Scientist: The target is a betaproteobacterial NADH:ubiquinone oxidoreductase intermediate-associated protein 30 domain-containing protein, possibly just one domain of it: MTAPEAPSPATPETLAVPTLLFEFANPVAVAAWRAIDDRVMGGVSRSTLRHDPAGHAVFEGTVSLERHGGFASVRSSPGERGLPGAAACLLEVRGDKKQFKLSLLTDDGFDSLNYQAGFAPAGSDWQTLRLPLADFRASFRGHEIADAPPLDPARIRQVGLMIAARQAGPFALDIRRIGLA

The starting design is a 93-residue minibinder: SEEERLEIIRELKAKIEFARKVLEKVPSLKKDSRELIELLIKVIQELLEEFEKGEGNEKDARSLKGFFELYFGSPRLQKKYPEVGRLYREFKQ

Predicted complex (target, then binder):
Amino acid sequence: MTAPEAPSPATPETLAVPTLLFEFANPVAVAAWRAIDDRVMGGVSRSTLRHDPAGHAVFEGTVSLERHGGFASVRSSPGERGLPGAAACLLEVRGDKKQFKLSLLTDDGFDSLNYQAGFAPAGSDWQTLRLPLADFRASFRGHEIADAPPLDPARIRQVGLMIAARQAGPFALDIRRIGLA
Amino acid sequence: SEEERLEIIRELKAKIEFARKVLEKVPSLKKDSRELIELLIKVIQELLEEFEKGEGNEKDARSLKGFFELYFGSPRLQKKYPEVGRLYREFKQ
């Protein structure tokens, strides 16, 4: 198994003008998110996005490889989240050095085309990661769609977080904010 | 509404027929494309069964319609397989 290609790490100076999609200092922001784990394929992985009183969200749970499982994910409710001309998604995160994916969907469906890019936090200190939108790749039920057009940032409706790549066991990822620039 | 549900059912059936026609009439499709189209047929069939029982989710039908149009309407796909493009233009009429 090869690690997914990670986008270039963002530097602090690249935060200059994000349009925020989620600001997790606000505890209401996690209420829009629900778990979508591998139970749809018969798996037993579990996850949640909870608010921490310290002013951030925690994507946490356990990945199990049992019963052809191997992923856990959370996803926002649909909404007006597009930003014409955006070039990147900015994430302020800390936590496990495991490999995660950010998901962006351009419709309101559950079983939809999913544009994804991988990332890994560097450690326990907060840092901002920059995920260029050009690096997002489309998939449908885990099957990469090589011929899909690039993500159109004006059409973003849903945001998600996923852990996969057979990384069994407990995980936790702290997230302060998600934005577009 | 019952009218919208019946229209979705008709559209899903037409999409299954189209996707099967592509598999039948375009033998040059590479393995990855064939497998994706076969998966798409399975997903459409599952959704059709839910709508026939009165349990279908309209948001999923719209998402499937969007993916179907994005995939089969792709200029890159149609350049690679011109017969898919011809069949898709006929289907859209």
């Amino acid at each position: 198994m090869t690690a997914p290609e990670a986008p270039s790490p963002a530097t602090p100076e690249t935060l200059a003008v994000p349009t925020l999609l989620f600001e997790f200092a606000n505890p209401v922001a996690v209420a829009a998110w629900r778990a979508i784990d591998d139970r749809v394929m018969g798996g037993v992985s579990r996850s949640t996005l909870r608010h921490d009183p310290a002013g951030h969200a925690v994507f946490e749970g356990t990945v199990s490889l049992e019963r052809h499982g191997g992923f856990a994910s959370v996803r926002s409710s649909p909404g007006e989240r597009g930003l014409p001309g955006a070039a990147a998604c900015l994430l302020e995160v800390r936590g496990d050095k495991k490999q995660f994916k950010l998901s962006l969907l351009t419709d309101d469906g559950f079983d939809s085309l999913n544009y994804q890019a991988g990332f890994a936090p560097a450690g326990s200190d907060w840092q901002t990661l920059r995920l260029p939108l050009a690096d997002f790749r489309a998939s449908f039920r885990g099957h990469e769609i090589a011929d899909a057009p690039p993500l159109d940032p004006a059409r973003i409706r849903q945001v998600g977080l996923m852990i996969a790549a057979r990384q069994a066991g407990p995980f936790a990822l702290d997230i302060r904010r998600i934005g577009l620039a | 509404s019952e009218e919208e549900r019946l229209e979705i059912i008709r559209e899903l059936k037409a999409k299954i027929e189209f996707a099967r026609k592509v598999l039948e009439k375009v033998p040059s499709l590479k393995k990855d494309s064939r497998e994706l189209i076969e998966l798409l047929i399975k997903v459409i069939q599952e959704l059709l069964e839910e709508f026939e029982k009165g349990e279908g989710n309209e948001k999923d039908a719209r998402s499937l319609k969007g993916f179907f149009e994005l995939y089969f309407g792709s200029p890159r796909l149609q350049k690679k397989y011109p017969e898919v493009g011809r069949l898709y233009r006929e289907f859209k009429q």

How does it sit?

Colleague: Every structure and outcome here is a computational prediction, with no assay behind it. The binder lies against target loops. From its helix 2, L36 meets target H143 and I145, L39 meets F140, V43 meets F140 and R141, and E46 forms a salt bridge with R141. From helix 3, K59 rests on target D108, D60 hydrogen-bonds to the F110 backbone, and S63 to D107 and S112. Binder F67 nestles against target L113, F140 and I145, and binder L70 against L113, A148 and P149.

Scientist: With that as the baseline, are the binder swaps E to K at position 17 and F to N at position 67 likely to harm binding?

Colleague: Yes, likely harmful. The mutant has no reliable pose. E17, in helix 1, has no lasting target contact to lose, so suspicion falls on removing the F67 ring.

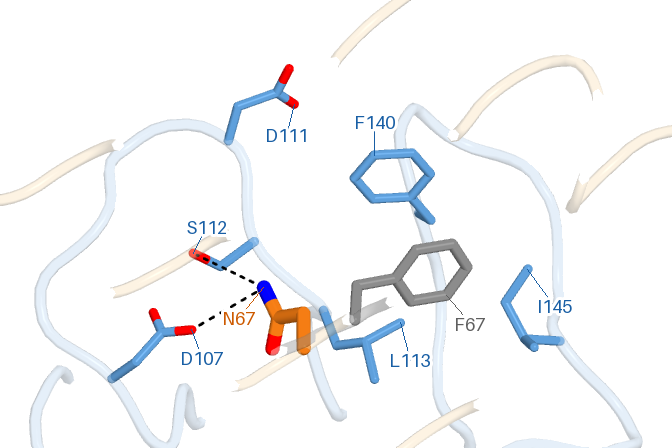
F to N at position 67, with the old side chain gray, the new one orange, and target residues including L113, F140 and I145 blue. The close-ups each come from a single predicted structure, whose polar contacts are dashed; the text follows the consensus of the predictions, so the two can differ.

Scientist: With only F to N at position 67, does the binder hold on as well?

Colleague: No, it is predicted to hold less well, again without a clear placement. This swap suffices to do harm, probably because a small polar amide cannot cover the target's greasy L113, F140 and I145.

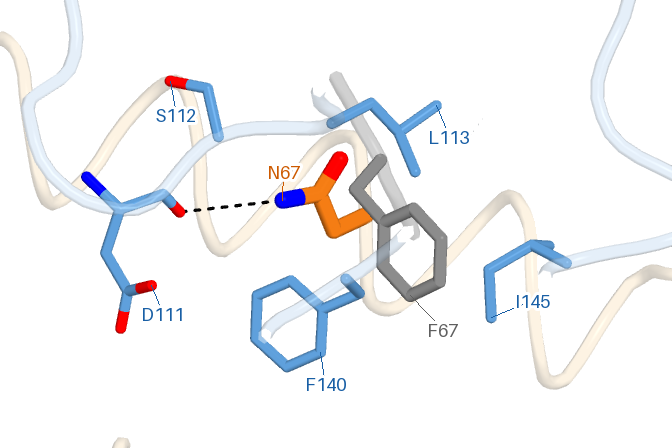
F to N at position 67, near target L113, F140 and I145.

Scientist: If it carries F to D at position 67, does binding get stronger?

Colleague: No, it is expected to weaken, and no dependable pose emerges. Aspartate presumably gives up the ring's packing and adds a charge that is costly to bury.

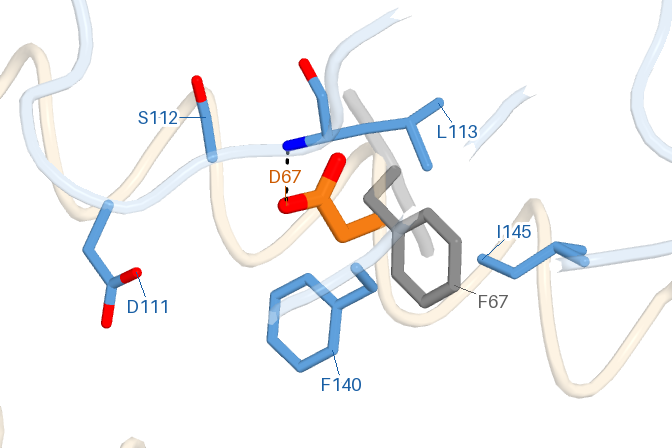
F to D at position 67, near target L113, F140 and I145.

Scientist: Does L to Y at position 36 lose or gain affinity?

Colleague: It loses predicted affinity. The helix 2 leucine lies against target H143 and I145. Tyrosine may be too bulky there, though the mutant's placement is too uncertain to tell.

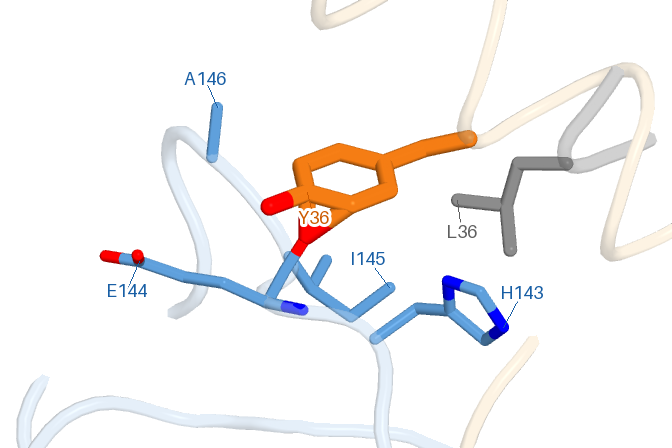
L to Y at position 36, near target H143 and I145.

Scientist: Do S to N at position 63 and R to V at position 76 favour binding or disfavour it?

Colleague: They disfavour it in the prediction, leaving the pose unresolved. Asparagine may not reproduce serine's hydrogen bonds to target D107 and S112, while R76, in helix 4, only grazes target D147 and A148 beforehand. Neither swap can be blamed separately.

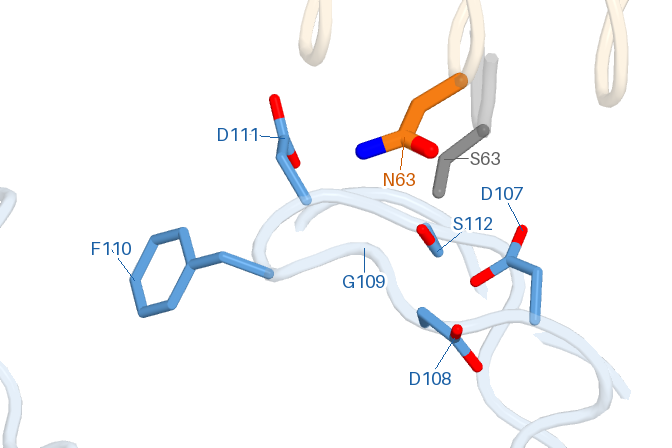
S to N at position 63, near target D107 and S112.

Scientist: Consider F to Q at position 67 with L to A at position 70. Do they raise, lower or preserve binding?

Colleague: They lower computed binding, with no trustworthy pose. Both original side chains lean on target L113, so the pair plausibly strips helix 3 of hydrophobic grip.

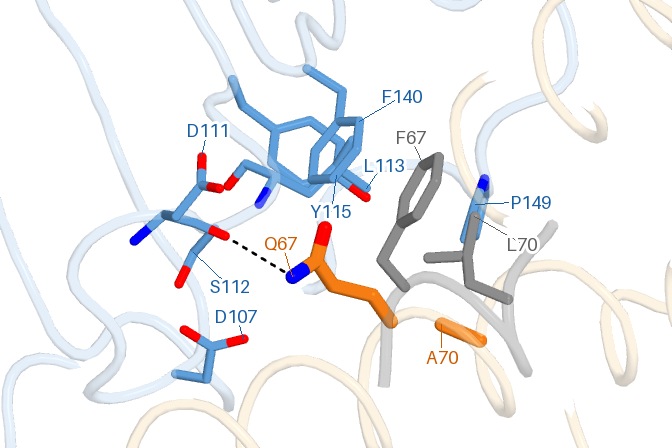
F to Q at position 67 and L to A at position 70, near target L113, F140 and P149.

Scientist: Is Y to F at position 71 likely to be harmful?

Colleague: No, likely beneficial, and this mutant becomes the baseline. The helix 3 tyrosine only brushes target I145, and phenylalanine, lacking the hydroxyl, makes no persistent target contact. Elsewhere, binder L40 now reaches target F140, so the benefit may be indirect.

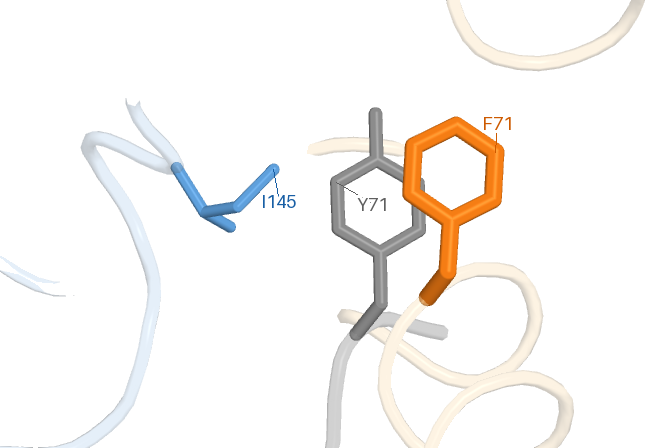
Y to F at position 71, near target I145.

Scientist: With S to A at position 63, does it hold on as well as this baseline?

Colleague: No, its modelled hold is weaker. Serine hydrogen-bonds to target D107, whereas alanine merely skims D107, G109 and S112. Binder L40 also leaves target F140, and either loss could matter.

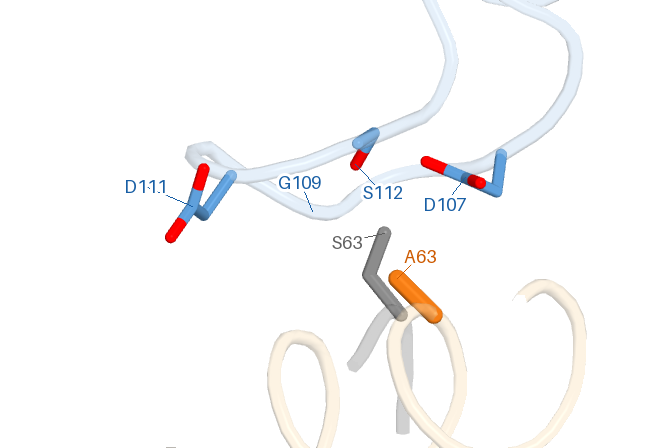
S to A at position 63, near target D107, G109 and S112.

Scientist: Would E to A at position 17 plus L to A at position 70 strengthen binding?

Colleague: No, predicted binding weakens greatly, and the docking becomes uncertain. E17 has no regular target partner, while L70 presses on target L113 and P149, making its shortening the likelier cause.

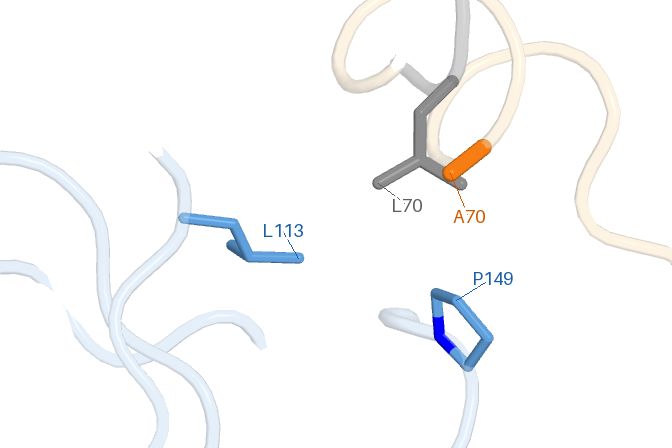
L to A at position 70, near target L113 and P149.

Scientist: Does the mutant with E to Q at position 46 and S to F at position 63 lose or gain affinity?

Colleague: It loses a great deal of computed affinity and has no settled pose. Glutamine lacks the charge that pairs with target R141, and phenylalanine replaces a hydroxyl bonded to target D107 with a large ring. Either could be responsible.

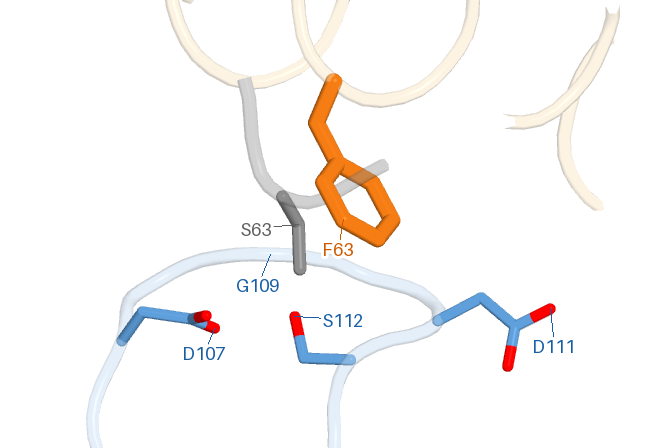
S to F at position 63, near target D107, G109 and S112.

Scientist: Does V to I at position 43 favour binding or disfavour it?

Colleague: It is predicted to disfavour it strongly. In the baseline, this helix 2 valine fits against target D111, F140 and R141. The mutant cannot be placed reliably, suggesting little room for even one extra carbon.

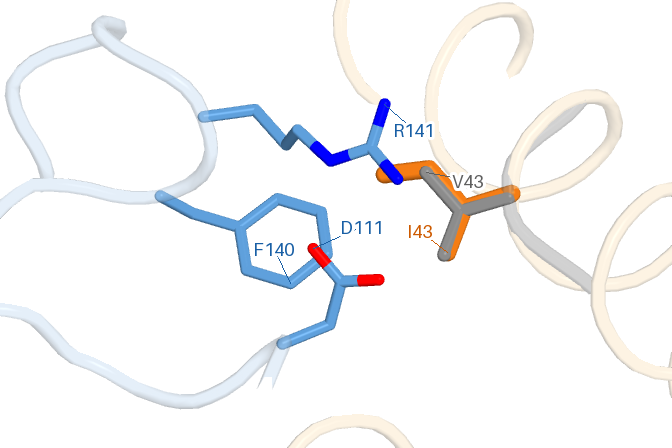
V to I at position 43, overlaid on the earlier design's pose, near target D111, F140 and R141.

Scientist: Consider L to A at position 70 alone. Does it raise, lower or preserve binding?

Colleague: It sharply lowers modelled binding and leaves no convincing pose, so the damage needs no swap at position 17. Alanine is probably too short to reach target L113 and P149 as leucine does.

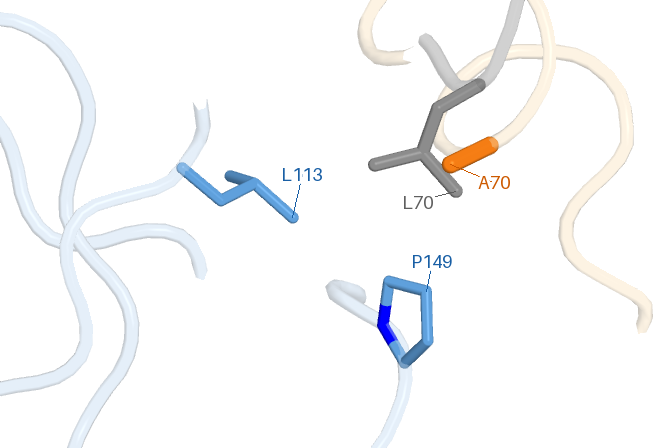
L to A at position 70, beside target L113 and P149.

Scientist: Is F to M at position 67 likely to be harmful?

Colleague: Yes, likely harmful. Methionine keeps contact with target L113 and F140 but loses I145. Binder L40 also parts from target F140, and binder V43 from target D111. A flexible hydrophobic chain seems enough to keep a defined pose, but the broad ring appears to fill the site better.

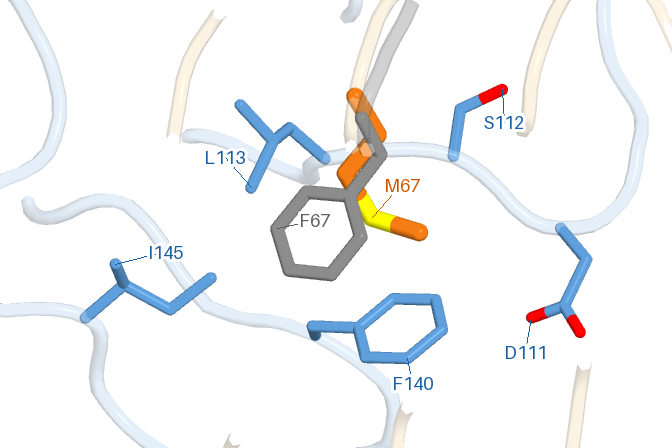
F to M at position 67, near target L113, F140 and I145.

Scientist: With L to S at position 39, does the binder still hold on as well?

Colleague: No, it is expected to hold far less well, with its placement in doubt. This helix 2 leucine spans target F140, R141 and H143 in the baseline, a surface that small, polar serine probably cannot cover.

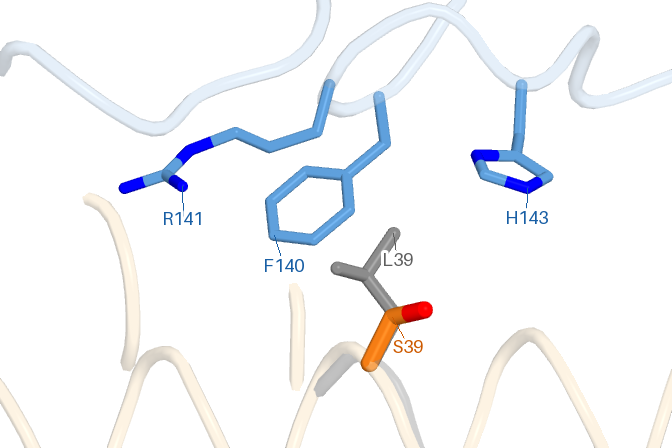
L to S at position 39, overlaid on the earlier design's pose, near target F140, R141 and H143.

Scientist: If it carries D to Y at position 60, does binding get stronger?

Colleague: No, computed binding becomes much weaker, and no clear pose remains. The helix 3 aspartate accepts a hydrogen bond from the backbone of target F110. That takes close, precise positioning, which a long aromatic side chain probably upsets.

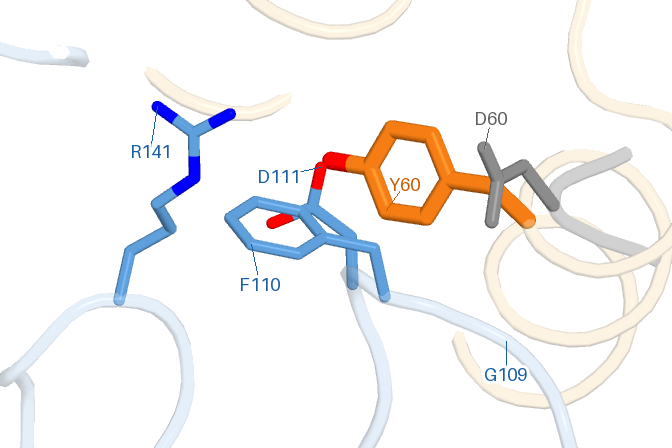
D to Y at position 60, overlaid on the earlier design's pose, near target G109, F110 and D111.

Scientist: Does L to K at position 77 lose or gain affinity?

Colleague: It loses predicted affinity. Both side chains only graze target D147 from helix 4, and lysine forms no salt bridge despite its opposite charge. The contacts don't explain the loss.

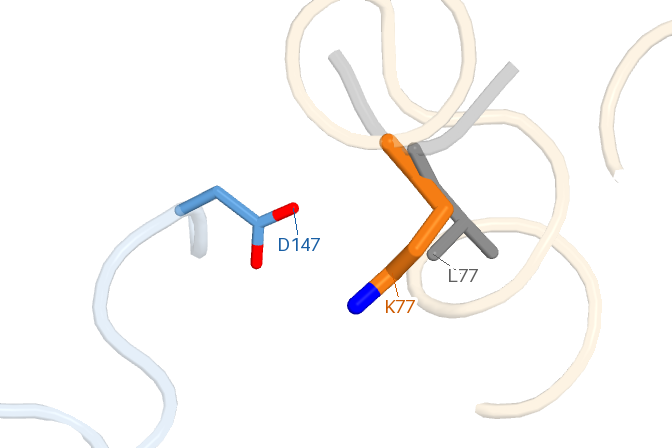
L to K at position 77, near target D147.

Scientist: Do L to I at position 40 and N to E at position 57 favour binding or disfavour it?

Colleague: They strongly favour it in the prediction, and both join the baseline. In helix 2, isoleucine touches target F140 more lightly than leucine, while binder L64 now settles against that ring. Position 57, in a loop, has no stable target contact either way. Repacking around F140 may help, but neither swap can take the credit alone.

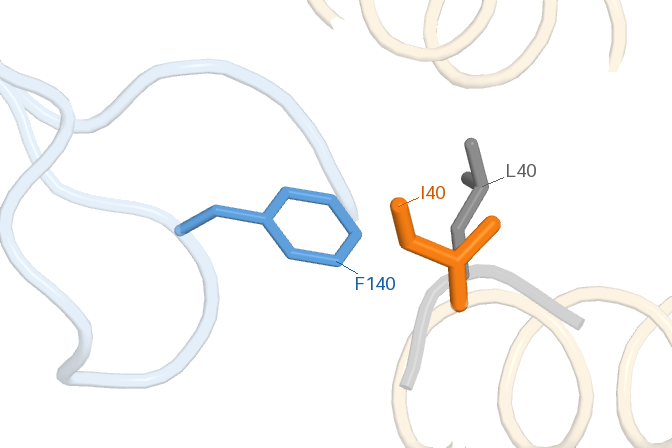
L to I at position 40, near target F140.

Scientist: Consider S to A at position 63 on this baseline. Does it raise, lower or preserve binding?

Colleague: It roughly preserves predicted binding, and the baseline keeps serine. Alanine trades hydrogen bonds to target D107 and the G109 backbone for glancing contacts. Like charges also draw close, binder K42 to target R141 and binder E46 to target D111. These contacts don't explain the tolerance, but the swap's cost evidently depends on the surrounding design.

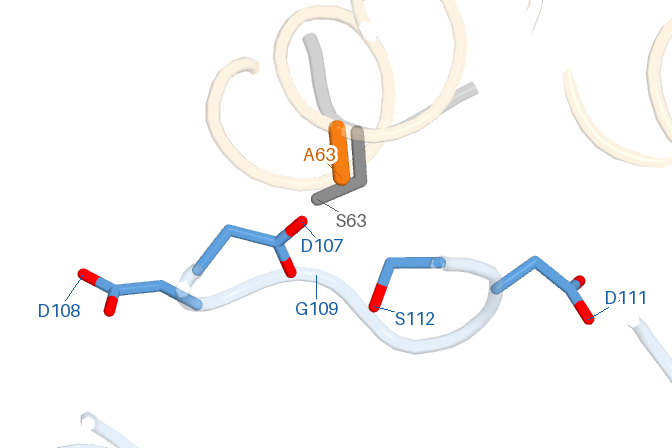
S to A at position 63, near target D107, G109, D111 and S112.

Scientist: Which design comes out best overall?

Colleague: The one carrying Y to F at position 71, L to I at position 40 and N to E at position 57: SEEERLEIIRELKAKIEFARKVLEKVPSLKKDSRELIELIIKVIQELLEEFEKGEGEEKDARSLKGFFELFFGSPRLQKKYPEVGRLYREFKQ

It is predicted to bind far better than the start, in a well-defined pose. Binder S74 now hydrogen-bonds to target D147, and binder R76 forms a salt bridge with the same residue.

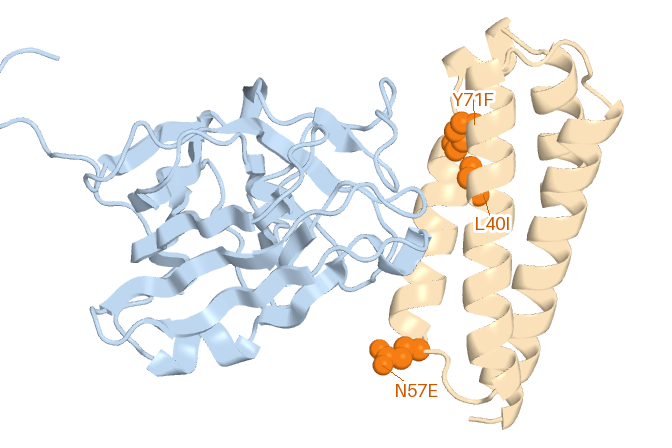
The final complex, with the target pale blue, the binder pale orange and side chains that differ from the start as orange spheres.

Scientist: What does this target want from a binder?

Colleague: The predictions favour a closely fitted hydrophobic face over target L113, F140, H143, I145 and P149. On the binder, that means phenylalanine at 67, leucines at 36, 39, 64 and 70, and compact valine at 43. Around it, they favour D60 for the target's F110 backbone and retain E46 opposite target R141, though that bridge is never tested alone. Serine at 63 suits target D107 but is not always needed. Binder F71 and the I40 and E57 pair help despite little direct contact.

The predictions argue against polar residues or methionine at 67, shrinking 39 or 70, adding bulk at 36, 43 or 60, and placing lysine at 77.